The target was the bacterial PF03932 family protein CutC.

Target sequence: MDWIDPLTTETRLPLIEICVEGIDGLLAAQAAGADRVELCASLVEGGITPSLGTVRAALDQATVPFHVMVRPRGGDFLYSETEYRSMLADVAALRDLGVPGVVFGCLNADGTIDEKRMGELTEAAGPLNVTCHRAFDMTRDPAEALEALIRCKVGRVLTSGQRDSAIEGLPLLADLVRQAGDRIIILGCGGLDLANIAEVRRKTGLAEMHFAALKDVPSTMRYRNPKVGMGGSDLDREYRNTLTDTPLVAATIAAAKA

Starting nanobody, with residues numbered sequentially along the chain: EVQLLESGGGEVQPGGSLRLSCAASGFTLRTANVSWYRQAPGKQREWVSVIKRGDYTFYAESVKGRFTISRDNAKNTLYLQMSSLRAEDTAVYYCAKPPLVPPKSGEPPFFYWGQGTLVTVKP

Computed backbone of the complex, before any changes:
Amino acid sequence: MDWIDPLTTETRLPLIEICVEGIDGLLAAQAAGADRVELCASLVEGGITPSLGTVRAALDQATVPFHVMVRPRGGDFLYSETEYRSMLADVAALRDLGVPGVVFGCLNADGTIDEKRMGELTEAAGPLNVTCHRAFDMTRDPAEALEALIRCKVGRVLTSGQRDSAIEGLPLLADLVRQAGDRIIILGCGGLDLANIAEVRRKTGLAEMHFAALKDVPSTMRYRNPKVGMGGSDLDREYRNTLTDTPLVAATIAAAKA
Amino acid sequence: EVQLLESGGGEVQPGGSLRLSCAASGFTLRTANVSWYRQAPGKQREWVSVIKRGDYTFYAESVKGRFTISRDNAKNTLYLQMSSLRAEDTAVYYCAKPPLVPPKSGEPPFFYWGQGTLVTVKP
């Protein structure tokens, strides 16, 4: 095992999880010293399920644990029945592949945790670590939502304290750490960076912290077609790649552990 | 150093019961997620059961209602109580510690495994 329990032992260094897009992001984050990786596709959407090929590459090449996002689309967390069934299938397939963990979140229309779906997905995950992602930050009552996740036997929740940033969410993050006790791990996030991560750790008592450090890099395509946009947005996006910034990840990890 | 040592395997008649033990050292069992896996001759290793932080238990469909996972934190020991055993339960049973953060870059495996204990359900 070997997660340090923040309630039963001396305060120790936090575990740092890095959110990445694809296999190159995973390799960059592990080279930077990440303790864990959250493996996604399409960080522009906030992260969706990566392809099977990406997951297999991670199984072959990862030297740190990684948790796989199970999120069939961007947007809300109120899924159709067919979308939900695809999530169940993905969790079962990932369990059978032997990934270390999975990440998902389902809400009801009224802003409560969908306990039926969350319980079924957690059951399907079997031995895997289970994290509820920032669907939690979209719930109407965070204290109630945390108890709902505990009833669903979810092991971890990723939250920014229901604000855009962990700094703004500090009071709630601290309250959630206290409420959780040793029943569920609070994984804190939300704009954590070199300047703020040590303060957030100190003021919240978070045992686990999560961030992404990204940089924009121009495409190395020599021929470019300026007349076509694939997403119907900024044409420059077609030739701009957003990558994990390995040095910045490493520096931010060091600040979190100082 | 993490070590896992299985015991309690043996031969049993169909419908019989066995209790497997896994003595753990080098880590605190109470807060760990720890599992049983099994491998029948010529087959891939398959997951059987897990006990997670908070004492949540989960089972593969093939063993639900027949097997019970538990732990004794004072003895740092994991158990698998098997009942209503069938011929298809014949396998080497392993306890396993789930993935952990490596203490240094690059080298240790994600899982720690025991050496296994053989369960044979007679025809």

All structures and binding outcomes described here were computed, with no affinity measurements behind them.

The first variant made the substitutions R30Y and N33H in CDR1, where R30 had formed a salt bridge with target D182 and N33 a hydrogen bond to target N129. Given this pair, the model expected essentially unaltered binding, so the starting nanobody remained the working design. In a shifted pose, Y30 had no lasting partner, H33 rested against target P127, and binder Y37 reached target R95 and D96. The new contacts may have offset the lost polar ones.

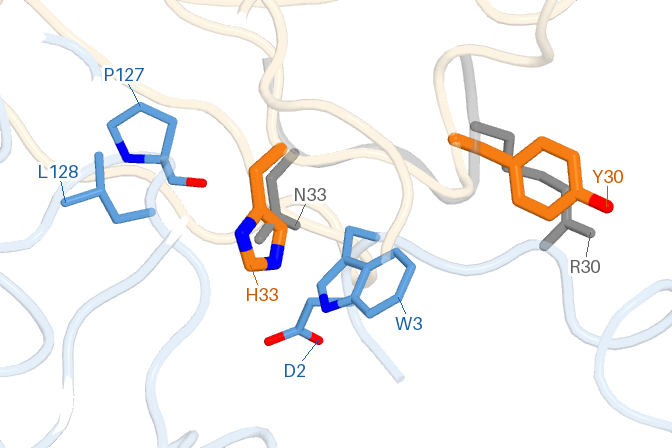
N33H and R30Y near target D2, W3, P127 and L128, with the old binder overlaid on the new pose, old side chains gray, new ones orange and target residues blue. Throughout, dashed lines are the polar contacts of just the one model drawn; some don't hold up in repeat predictions, and the text doesn't count them.

Y56W and V101F came next. In CDR2, Y56 had lain against target K153 and hydrogen-bonded to the backbone of target I150; in CDR3, V101 had grazed target W3. Swapping in the larger aromatics was predicted to leave an about equally good binder, and neither was kept. The pose moved, W56 retained only the K153 contact, and F101 met target W3, R36 and P65. Extra packing perhaps balanced the missing hydrogen bond.

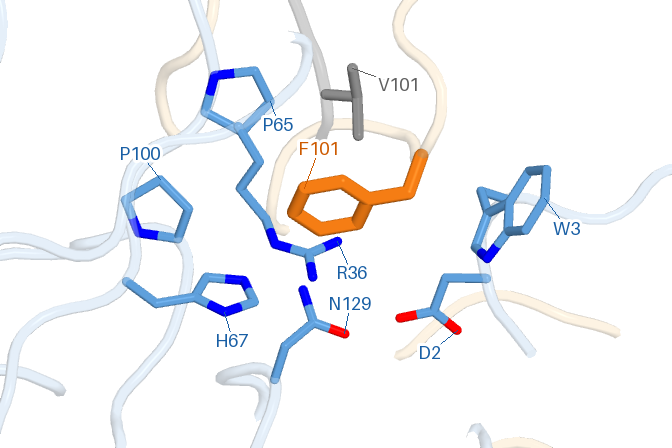
V101F among target W3, R36 and P65, with the old binder overlaid on the new pose.

The third variant combined S35F, at a CDR1 serine that had brushed target P127, with Y56E, at the tyrosine beside target I150 and K153. By prediction it bound far less strongly, and it was discarded. No reliable pose emerged, but plausibly phenylalanine crowded a small site, or glutamate could not replace the packing of a ring.

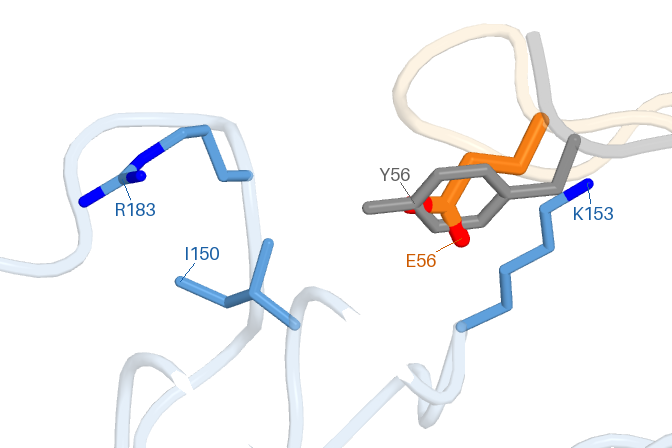
Y56E beside target I150, K153 and R183.

T31Y and F111W altered a CDR1 threonine that had skimmed target D5 and a CDR3 phenylalanine with no consistent target partner. The modelled complex was tighter, and this variant became the working design. With the pose adjusted, Y31 lay against target D5, while W111 hydrogen-bonded to the backbone of target G98. Binder P99 and P102 also gained packing against target P65 and D35, respectively. Tryptophan offers a ring NH that phenylalanine lacks, although either substitution could have supplied the benefit.

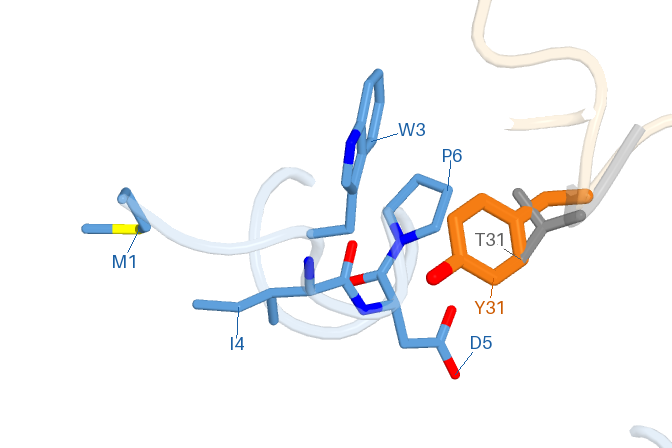
T31Y near target M1, W3, I4, D5 and P6.

R53Y and F58Y both fell in CDR2. R53 had lightly touched target L7 and D182, and F58 had nestled against target T122, E123 and K153. Given these tyrosines, the model expected greatly diminished binding, and they were dropped. The binder could not be placed with confidence. Removing a positive charge near an aspartate, or adding a hydroxyl to a closely packed ring, might have been responsible.

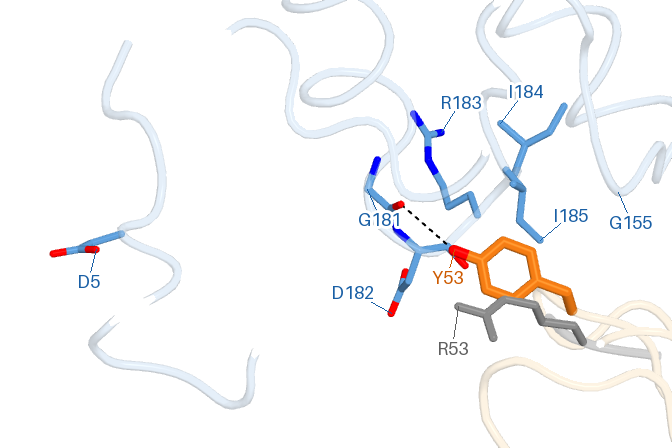
R53Y near target D5, D182, R183 and I185.

The next variant carried Y59H and F110E. Binder Y59 had only grazed target E123, whereas F110, in CDR3, had covered target L59, A62, V64, P65, F66 and P100. These substitutions left a weaker predicted binder and were not retained. The pose shifted, and neither new residue held a steady contact. A carboxylate was probably a poor match for that nonpolar patch, though its effect was not isolated.

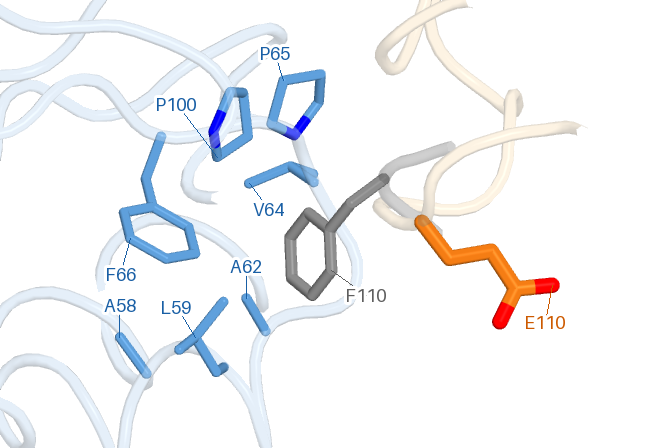
F110E with target L59, A62, V64, P65, F66 and P100.

F58Q replaced the ring lying against target T122, E123 and K153, while W111F removed the hydrogen-bond donor to target G98. The variant was computed to bind far less strongly, and the working design stood. There was no trustworthy pose to inspect, but surrendering both aromatic packing and a backbone hydrogen bond was a likely cause.

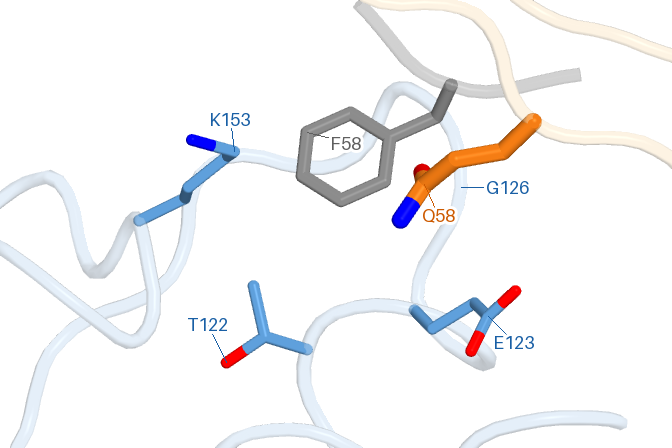
F58Q beside target T122, E123, G126 and K153.

L100E and V101K put opposite charges into CDR3, where L100 had brushed target L15 and V101 target P65. The predicted complex was tighter than that of the working design, and both substitutions were carried forward. E100 lightly touched target L15, D35, P65 and N129, and K101 still skimmed P65. Binder P102 gained packing against that proline, while F110 lost its hold on target L59, A62 and P65. These contacts did not readily explain the gain.

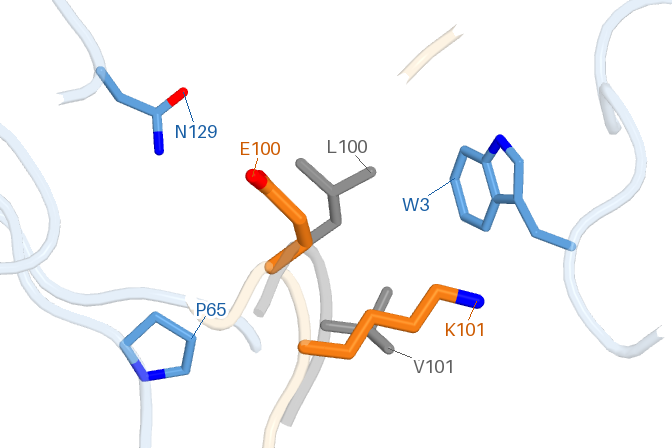
V101K and L100E near target W3, P65 and N129.

K52R and Y56A followed in CDR2. K52 had hydrogen-bonded to the backbone of target G126 and L128 while resting on P127, and Y56 had leaned on target K153. For this pair the model expected sharply diminished binding, so neither was adopted. R52 preserved the hydrogen bonds and A56 still reached K153, but binder F58 lost its packing against target T122 and K153. The bulkier arginine or the missing tyrosine ring may have unsettled this neighbor.

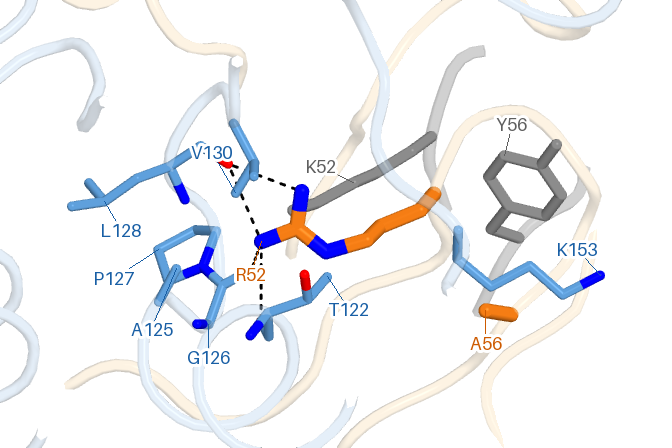
K52R and Y56A with target T122, G126, P127, L128 and K153.

K101G and P108G removed CDR3 side chains that had made only glancing contact, K101 with target P65 and P108 with target A62 and T63. Swapping in the glycines left predicted binding about as good, and the working design was unchanged. Both glycines touched the target lightly, and binder P102 drew away from target V64 and P65. The removed side chains apparently contributed little net binding.

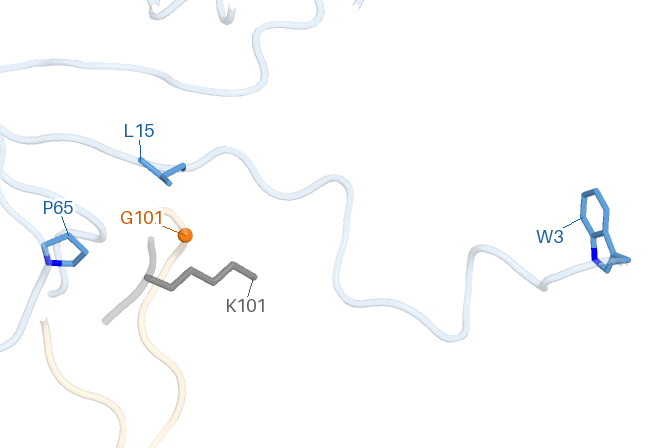
K101G near target W3, L15 and P65.

R53I and P102W replaced an arginine that now rested on target I185 and a proline seated against target D35, V64 and P65. This variant bound far less strongly in the model and was set aside. In its altered pose, I53 met target W3, while W102 lay against target T9, A207 and E208 and made a backbone hydrogen bond to T9. Tryptophan may have been too large for the proline's site, although losing R53 had now twice accompanied a steep decline.

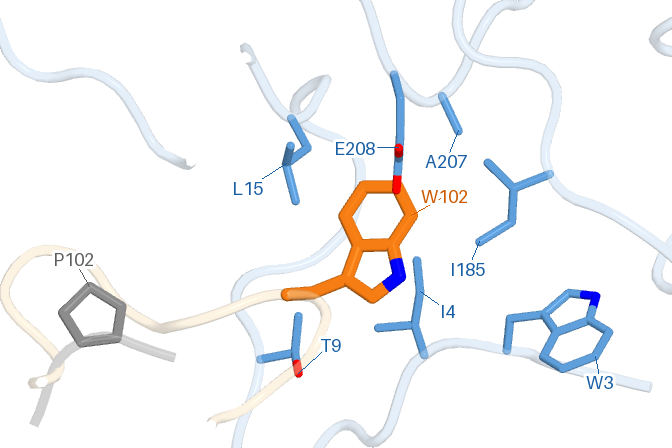
P102W near target T9, A207 and E208, with the old binder overlaid on the new pose.

P109A and F110Y were adjacent in CDR3. P109 had lain along target A62, T63, V64 and P65, while F110 no longer had a stable partner. The computed complex was tighter, making this variant the working design. A109 kept the packing against target T63 through P65 and formed a backbone-to-backbone hydrogen bond with A62. Y110 just reached target L59, and binder P98 settled against target P100. Unlike proline, alanine has a backbone NH to donate, which plausibly helped, though the tyrosine may also have contributed.

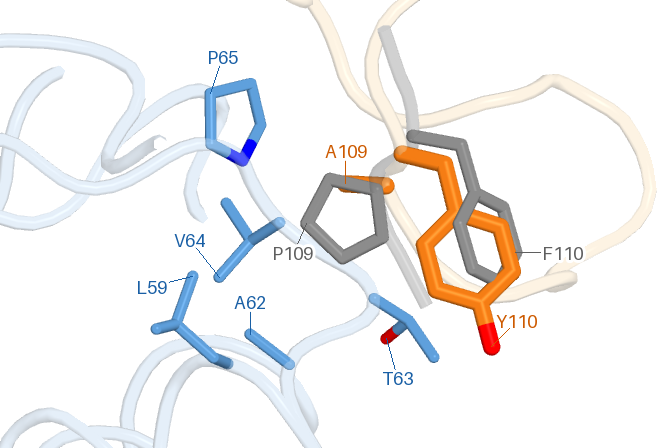
P109A and F110Y with target L59, A62, T63, V64 and P65.

F27Q and T28W changed CDR1 residues that had made no persistent target contact. Given these substitutions, the model expected diminished binding, and they were left out. W28 lay against target W3 and Q27 grazed it, but binder Y56 lost a hydrogen bond it had by then formed to the backbone of target R183. That loss may have mattered, or F27 may have supported CDR1 from within.

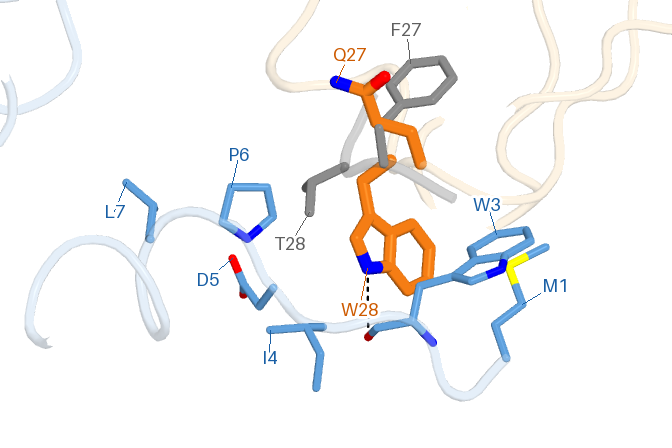
T28W and F27Q near target M1, W3, I4, D5, P6 and L7.

N33Q lengthened the side chain hydrogen-bonded to target N129, and E107Y replaced a CDR3 glutamate that had brushed target T63. Swapping them in gave a much weaker predicted binder, which was not kept. Q33 still touched N129 but bonded instead to the backbone of target P127, and Y107 found no steady partner. Binder A109 lost its bond to target A62, and binder P98 its contact with target P100. Since the earlier N33H variant had given up the N129 bond without net cost, the disturbance of CDR3 seemed the likelier explanation.

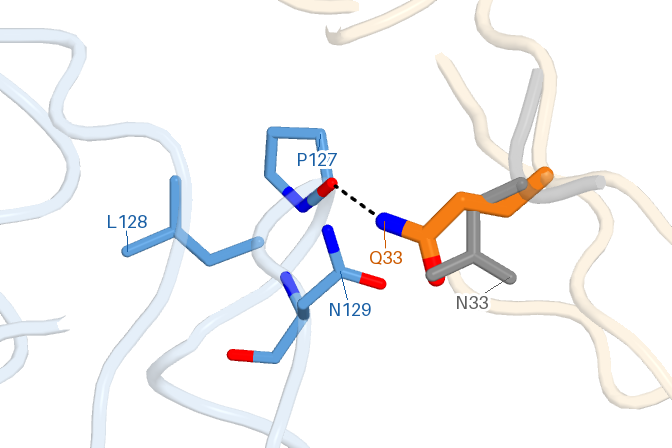
N33Q beside target P127, L128 and N129.

The best design overall carried T31Y, L100E, V101K, P109A, F110Y and F111W. It had a confidently modelled interface and was predicted to bind far better than the starting nanobody.

Final sequence: EVQLLESGGGEVQPGGSLRLSCAASGFTLRYANVSWYRQAPGKQREWVSVIKRGDYTFYAESVKGRFTISRDNAKNTLYLQMSSLRAEDTAVYYCAKPPEKPPKSGEPAYWYWGQGTLVTVKP

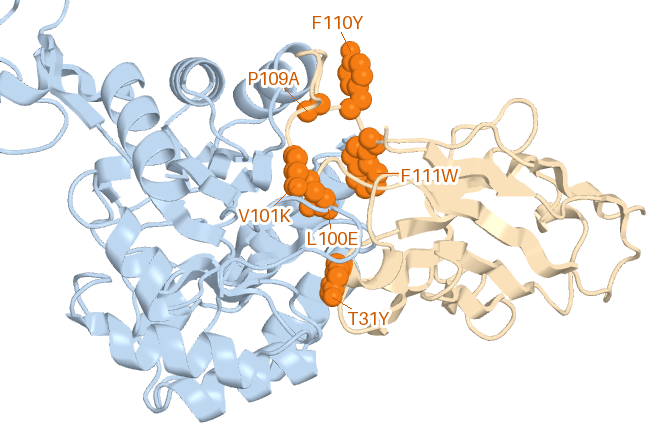
The final complex, with the target pale blue, the binder pale orange and side chains that differ from the start as orange spheres.

Taken together, the predictions favored a binder that paired hydrogen bonds to the target's loop backbones with packing around its prolines. At the target's G126 to L128 loop, that meant a lysine donor at binder position 52, supported by nonpolar W47 and V50. Nearby, they favored aromatic rings at 56 and 58 against target K153, specifically phenylalanine at 58, and arginine at 53 beside target I185. Binder K64 paired with target E123, and polar N33 and E100 both bonded to target N129.

In CDR3, the favored arrangement placed prolines 98, 99 and 102 against the target surface around P65 and P100, a small residue with a free backbone NH at 109 beside target A62, and tryptophan at 111 donating to target G98. Binder position 101 tolerated varied side chains. Disfavored variants removed the ring at 27, 56 or 58, replaced K52 or R53, added bulk at 35 or 102, put a carboxylate at 110, or combined Q33 with Y107. Because every variant carried two substitutions, these preferences for individual positions remained inferences.